# Substitutions in an antibody Fv against an Asp23/Gls24 family protein

The target was a bacterial Asp23/Gls24 family envelope stress response protein, or possibly one domain of it: MKKSAIEGFVGEKVKENDYLKNSKIAVSLFKNKIKIDIKGEIIPRVEVAQKAQVLEQEIIEGLKSFFGLEHTVKLKVKVNTLSKDDNPKRQRVM

The starting Fv was: VH: EVTLKESGPALVKPTQTLTLTCTFSGFSLDNLLVGVGWIRQPPGKALEWLANIYFGDQKVYNPSLKNRLTISKDTSKNQVVLTMTNMDPVDTATYYCARIRKLYFDVWGQGTMVTVSS VL: DIQMTQSPSSLSASVGDRVTITCLASEDINKLLAWYQQKPGKAPKLLIYAASTLQSGVPSRFSGSGSGTDYTLTISSLQPEDFATYYCQQSDNALWTFGGGTKVEIK

Co-folded model of the target and the binder:
Amino acid sequence: MKKSAIEGFVGEKVKENDYLKNSKIAVSLFKNKIKIDIKGEIIPRVEVAQKAQVLEQEIIEGLKSFFGLEHTVKLKVKVNTLSKDDNPKRQRVM
Amino acid sequence: EVTLKESGPALVKPTQTLTLTCTFSGFSLDNLLVGVGWIRQPPGKALEWLANIYFGDQKVYNPSLKNRLTISKDTSKNQVVLTMTNMDPVDTATYYCARIRKLYFDVWGQGTMVTVSS
Amino acid sequence: DIQMTQSPSSLSASVGDRVTITCLASEDINKLLAWYQQKPGKAPKLLIYAASTLQSGVPSRFSGSGSGTDYTLTISSLQPEDFATYYCQQSDNALWTFGGGTKVEIK
């Protein structure tokens, strides 16, 4: 199993979501764990945290389905947020 | 070990503003996949979700209460604060804070009972 | 808003019985559903997430199933410590909702 294949799969899942831009993905394989770090840029919206957590479930399910992995998946999404001053089309929370 | 603890007044009068603080340890609000939520439960009644806050100061409120609730965080103190205005006796409940992971409340505080009476 | 309807609201059963609790969502929630157990005087405890995944440390007699709008919590052999109220909760959208709860009483 190659980490580049996992990175490609995660990259495709991230691309399906337009809220995370300029993303960089790093995968670390351990004996019983896969660590996935996603860095990118977002426009803050009420649903971004919810959508990121749905993405986590999709990644976990896909790793199990496509790669047969039973490892514990540790996913972290760190983002630089665009400030309200940098994005005049800011969405209202609620 | 992840822990959360609620603190605030046990008794408030009608029309007053309730302020509750959730102090947590064993985790940080350091990515989009981690949050803290507030849930309440009137005596003998069902759980009711109130609000969530996440990394990046993203906030979601129960729409039936949205004009009364404010949630905020102080990441340097590992605290989340819930403010609820115009308290009424029907708001008497146990209030919980809980960690959000994987779209669920995976660790809960012990809860704090808040009584609203004159 | 997605509404969650739990049934029954209460039930009584004997130790060793198979117990089934259902949760009906007002729309498809794509298996984004959790089950919580709450014992009297205690905070709720996560049992099952993503409809069927058992939380660490939860006994294997608990299981979850379902898809779409219909979800089920099953206790395969009821134990005395399973006396509690059980709640489902959907997280398919950002406005999370709980079911009304099911109180399980041990005969």

The site centred on a target helix carrying Ala49, Gln50, Ala52, Gln53, Val54 and Glu56, beside a strand containing Leu75 to Val79. VH loops lay across helix and strand, while VL CDR3 hydrogen-bonded to Gln50. Binder residues are marked VH or VL, and unmarked residues belong to the target. Numbering is sequential along each chain.

Every structure and outcome here was computed by prediction, and none was measured in an assay. Each trial modified the running best, initially the starting design.

Trial 1. VH Tyr54 to Ala was paired with VH Tyr61 to Leu. The first tyrosine had rested against Ala49, and the second had no steady contact. With both substitutions present, the binder's hold was predicted to loosen. No reliable pose emerged, but removing the ring plausibly left Ala49 uncovered.

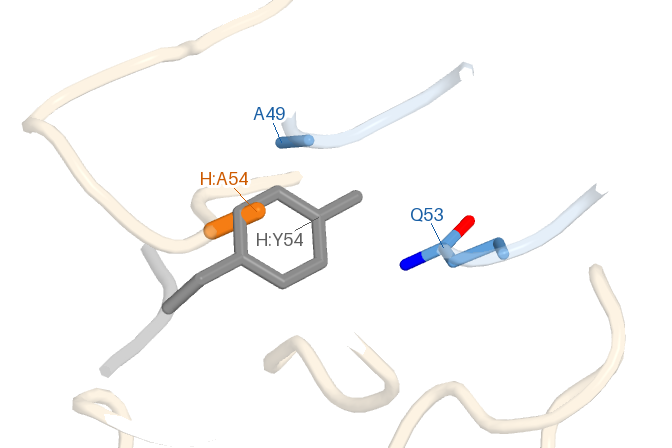
VH Tyr54 to Ala near Ala49 and Gln53, with the old side chain gray, the new one orange and target residues blue. Each close-up shows one of several predicted models, with close polar atoms joined by dashes; the discussion ignores those that don't recur across predictions.

Trial 2. VH Leu33 to Arg came with VH Lys102 to Thr. The leucine had sat between helix and strand against Ala52, Gln53, Glu56, Leu75 and Val77, while the lysine grazed Gln53, Glu56 and Gln57. The variant lost predicted affinity. Its placement was uncertain, though a long, charged arginine may have suited that partly nonpolar groove poorly.

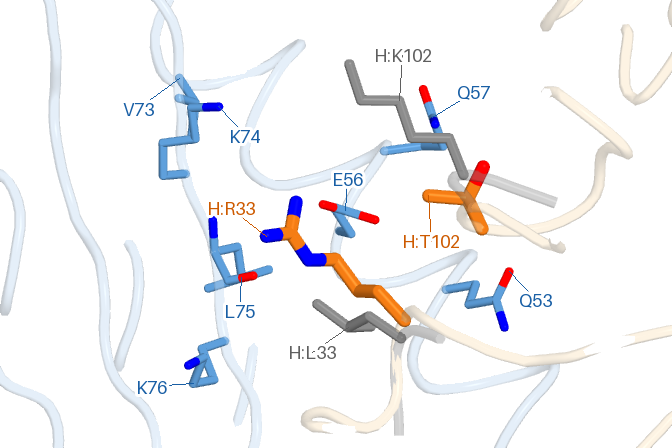
VH Leu33 to Arg and VH Lys102 to Thr, overlaid on the earlier pose near Gln53, Glu56 and Leu75.

Trial 3. VH Leu33 to His changed the same groove residue, alongside VH Ile100 to Asn, where the isoleucine had brushed Gln53. Versus the running best, this was predicted to be the weaker binder. Its contacts could not be assigned. Both substitutions made aliphatic side chains polar, and either could have been responsible.

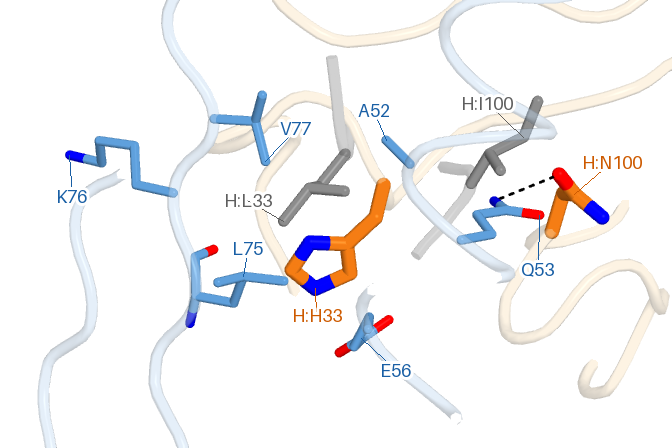
VH Leu33 to His and VH Ile100 to Asn near Ala52, Gln53 and Val77.

Trial 4. VH Asp30 to Phe accompanied VH Tyr61 to Ser. The aspartate had formed a salt bridge with Lys76, and the tyrosine had no regular partner. The modelled hold loosened. No dependable pose resulted. Phenylalanine cannot form that salt bridge, although an indirect effect of the serine was also possible.

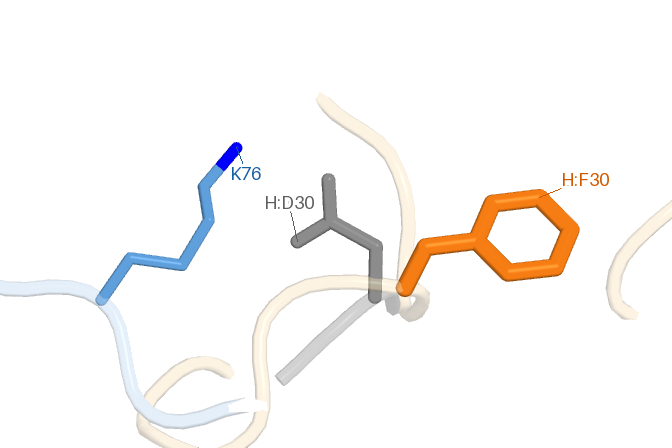
VH Asp30 to Phe, overlaid on the earlier pose beside Lys76.

Trial 5. VH Leu33 to Lys, again in the groove, was combined with VH Lys59 to Phe, which replaced a residue that just reached Val46. Computed affinity fell. The pose was unresolved, but the result fitted the idea that the groove disfavored large polar side chains. No trial tested that idea in isolation.

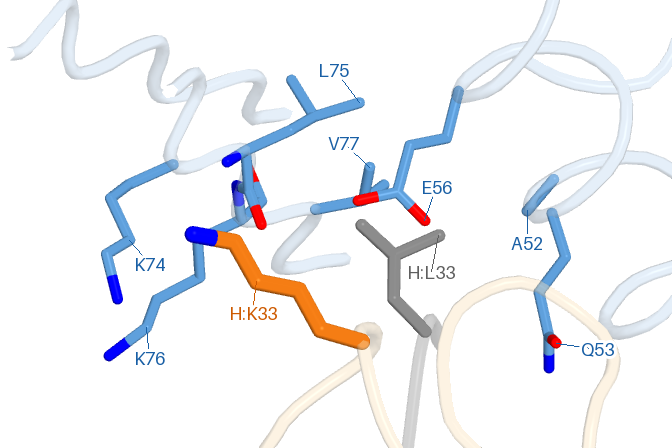
VH Leu33 to Lys, overlaid on the earlier pose near Ala52, Glu56 and Val77.

Trial 6. The substitutions were VH Gly56 to Ala, VH Tyr104 to Arg and VL Leu32 to Tyr. The glycine had lacked steady contacts, the tyrosine had grazed Gln57, and the leucine had skimmed Val54 and Gln57. This variant was predicted to be the stronger binder and became the running best. VH Ala56 met Pro44 and VL Tyr32 lay against Val54, while VH Arg104 found no lasting partner. Elsewhere, VH Phe55 reached Val79, and the backbones of VH Leu33 and VH Lys102 hydrogen-bonded to Gln53, although VH Asn31 and VH Leu33 lost some packing. Added contact at both edges of the site may have helped.

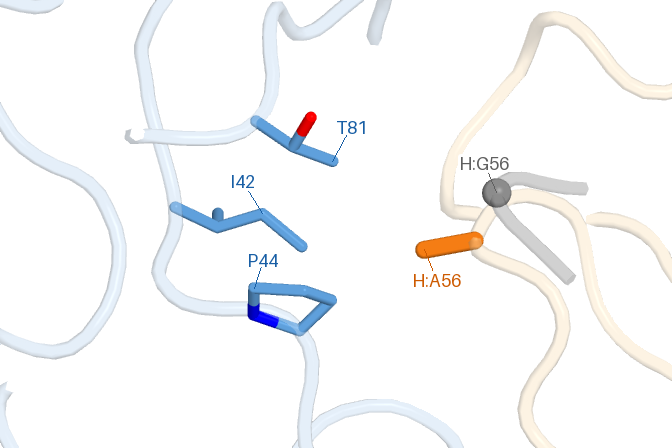
VH Gly56 to Ala near Ile42, Pro44 and Thr81.

Trial 7. VH Asn31 to Ser was paired with VL Ala94 to Asp. The asparagine had hydrogen-bonded to the Val77 backbone, and the alanine had lightly touched Gln50. With this pair, the hold was predicted to loosen greatly. There was no trustworthy pose, but serine may have been too short to keep the bond to the strand.

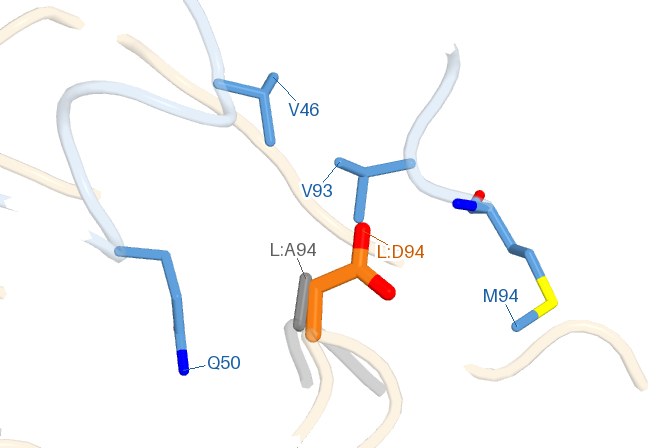
VL Ala94 to Asp, overlaid on the earlier pose near Val46 and Gln50.

Trial 8. VH Lys102 to Phe joined VL Ser91 to Ile and VL Leu95 to Gln. The lysine had leaned on Glu56 and bonded through its backbone to Gln53. The serine's backbone had bonded to Gln50, and the leucine had no steady contact. The variant suffered a large loss of predicted affinity and could not be placed confidently. Bulkier side chains may have displaced the backbones that held the two target glutamines.

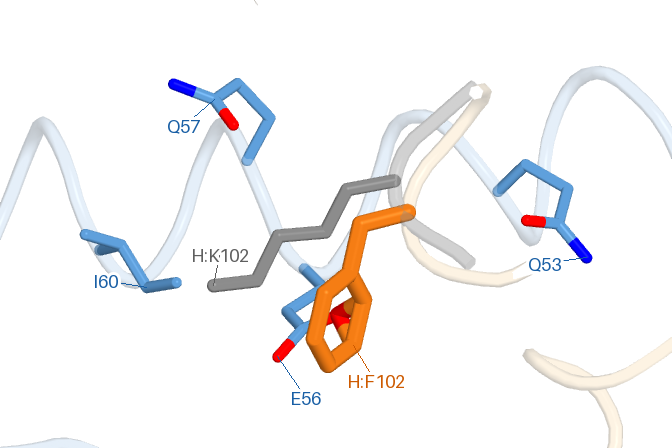
VH Lys102 to Phe near Gln53, Glu56, Gln57 and Ile60.

Trial 9. VH Lys102 to Asn changed the same lysine, together with VL Ala50 to Asn at a position without steady contact. The variant was predicted to be about as good a binder as the running best, which was retained. VH Asn102 kept the backbone bond to Gln53 and hydrogen-bonded to Glu56, while VL Asn50 only brushed Gln57. A neutral hydrogen-bond donor could apparently stand in for the lysine.

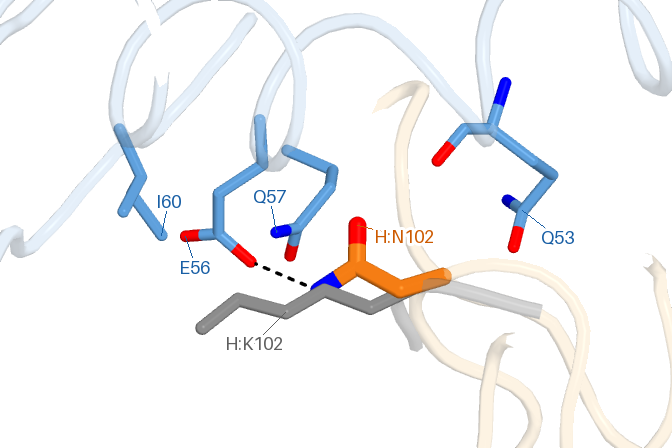
VH Lys102 to Asn near Gln53, Glu56, Gln57 and Ile60.

Trial 10. VH Tyr54 to Ile came with VL Asp92 to Asn. The tyrosine had covered Ala49, and the aspartate had grazed Gln50. The predicted hold loosened sharply, leaving no clear pose. As in trial 1, a flat ring may have fitted best over the small Ala49, though both trials carried a second substitution.

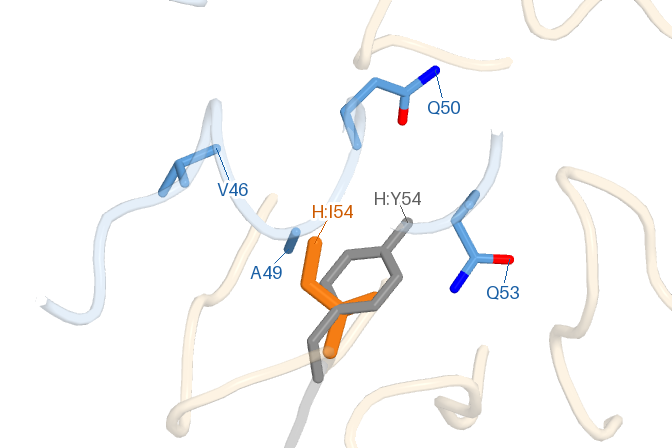
VH Tyr54 to Ile, overlaid on the earlier pose near Val46, Ala49 and Gln50.

Trial 11. VH Leu33 to Gly was combined with VH Gln58 to Asp. The leucine had contacted Glu56, Leu75 and Val77, with a backbone bond to Gln53. The glutamine had lain along Pro44, Arg45, Val46 and Ala49. Computed affinity dropped steeply. New contacts could not be read, but shortening two well-packed side chains probably sacrificed buried surface.

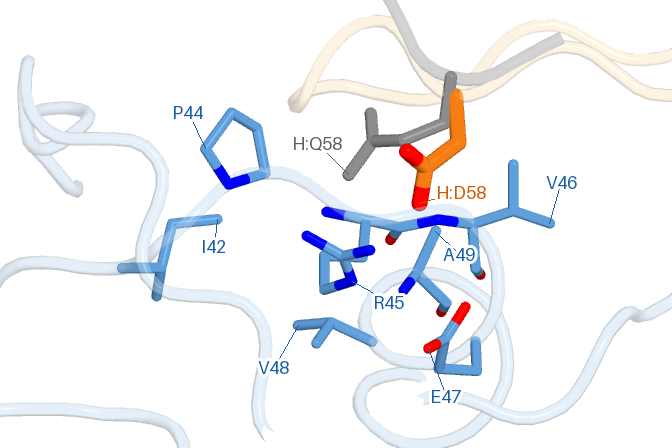
VH Gln58 to Asp, overlaid on the earlier pose near Pro44, Arg45, Val46 and Ala49.

Trial 12. VH Ala56 to Leu accompanied VH Arg101 to Gly. The alanine had touched Pro44, while the arginine had made a salt bridge with Glu56 and a hydrogen bond to the Leu75 backbone. Versus the running best, this was the stronger binder in the prediction, and it was carried forward. VH Leu56 reached Val79 and Thr81, and VH Gly101 scarcely met Gln53. VH Leu32 gained Val48, and VH Leu33 regained packing against Ala52 and Gln53 but lost its backbone bond. VH Phe55 left Val79, and VH Gln58 left Ala49. Closer seating of the CDR1 leucines may have outweighed the lost polar bonds, since exposed salt bridges often contribute little.

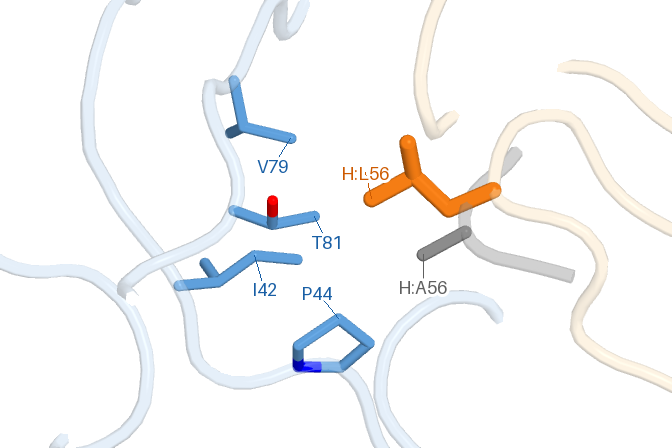
VH Ala56 to Leu near Pro44, Val79 and Thr81.

Trial 13. VL Tyr32 to Arg was paired with VL Ala94 to Asp. The tyrosine had rested on Val54 and Gln57, and the alanine on Gln50. With both present, the hold was predicted to tighten, giving a new running best. VL Arg32 kept the packing, hydrogen-bonded to Gln57 and formed a salt bridge with Glu58. VL Asp94 stayed against Gln50, and VH Lys102 now formed a salt bridge with Glu56. Arginine's long stem and charged tip seemed well matched to this patch. The aspartate's acceptance here also pointed toward VH Asn31 to Ser as the problem in trial 7, though the backgrounds differed.

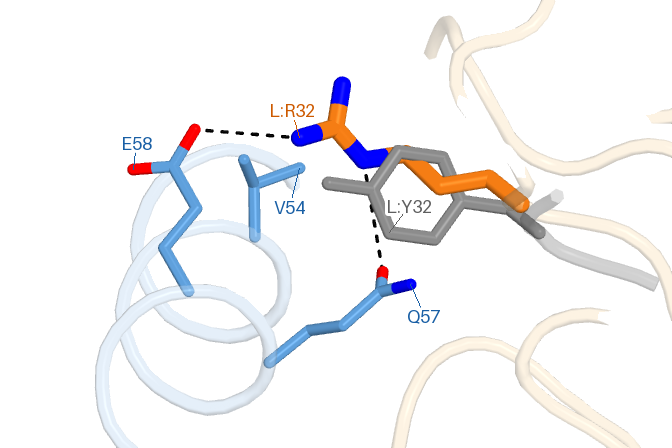
VL Tyr32 to Arg near Val54, Gln57 and Glu58.

Trial 14. VH Leu33 to Thr came with VL Ala50 to Thr. The leucine had spanned the groove, and the alanine had grazed Gln57. The variant roughly kept its predicted affinity and was not carried forward. VH Thr33 touched only Ala52 and Gln53, VL Thr50 pressed against Gln57, and VH Lys102 traded its Glu56 salt bridge for packing. A small, uncharged residue thus seemed tolerable in the groove, perhaps with compensation from VL.

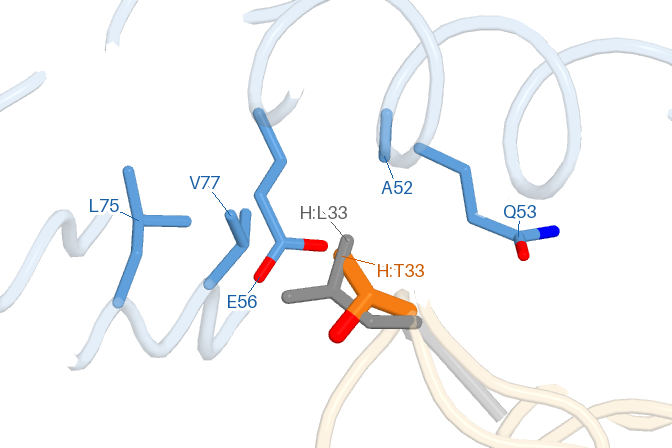
VH Leu33 to Thr near Ala52, Gln53, Leu75 and Val77.

Trial 15. VH Leu56 to Ala was combined with VL Asn93 to Thr. The leucine had by then rested on Thr81, and the asparagine's backbone had bonded to Gln50. The variant was predicted to bind more strongly than the running best and replaced it. VH Ala56 only skimmed Ile42, and VL Thr93 kept the same backbone bond. These contacts did not explain the gain.

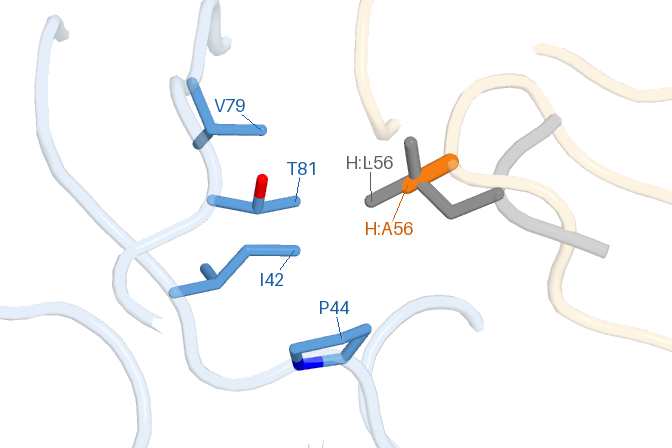
VH Leu56 to Ala near Ile42, Pro44 and Thr81.

The trial 15 design was the best overall: VH: EVTLKESGPALVKPTQTLTLTCTFSGFSLDNLLVGVGWIRQPPGKALEWLANIYFADQKVYNPSLKNRLTISKDTSKNQVVLTMTNMDPVDTATYYCARIGKLRFDVWGQGTMVTVSS VL: DIQMTQSPSSLSASVGDRVTITCLASEDINKRLAWYQQKPGKAPKLLIYAASTLQSGVPSRFSGSGSGTDYTLTISSLQPEDFATYYCQQSDTDLWTFGGGTKVEIK

It differed from the start by Gly56 to Ala, Arg101 to Gly and Tyr104 to Arg in VH, and by Leu32 to Arg, Asn93 to Thr and Ala94 to Asp in VL. Its predicted binding was far better than the start's, with moderate confidence in the modelled interface.

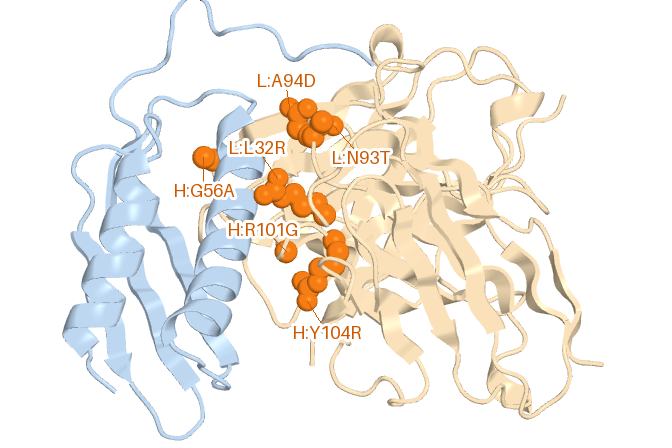
The final complex, with the target pale blue, the binder pale orange and side chains that differ from the start as orange spheres.

For this target, the predictions favored nonpolar packing bordered by polar bonds. Leucines at VH 32 and 33 bridged helix and strand, with VH Asn31 beside Lys76. Aromatic VH Tyr54 and VH Phe55 covered Ala49 and Val79, and VH Gln58 lay against Val46 and Ala49. Along the helix, the favored arrangement had VH Leu103 on Gln53 and Val54, lysine or asparagine at VH 102 facing Glu56, and VL Arg32 reaching Gln57 and Glu58. The backbone of VL 91 to 93 joined VL Trp96 in holding Gln50.

The predictions argued against large polar residues or glycine at VH 33, losing the VH 54 ring, shortening VH 31 or VH 58, and bulky nonpolar residues at VH 30, VH 102 or VL 91. Because every trial combined substitutions, each of these preferences remains an inference.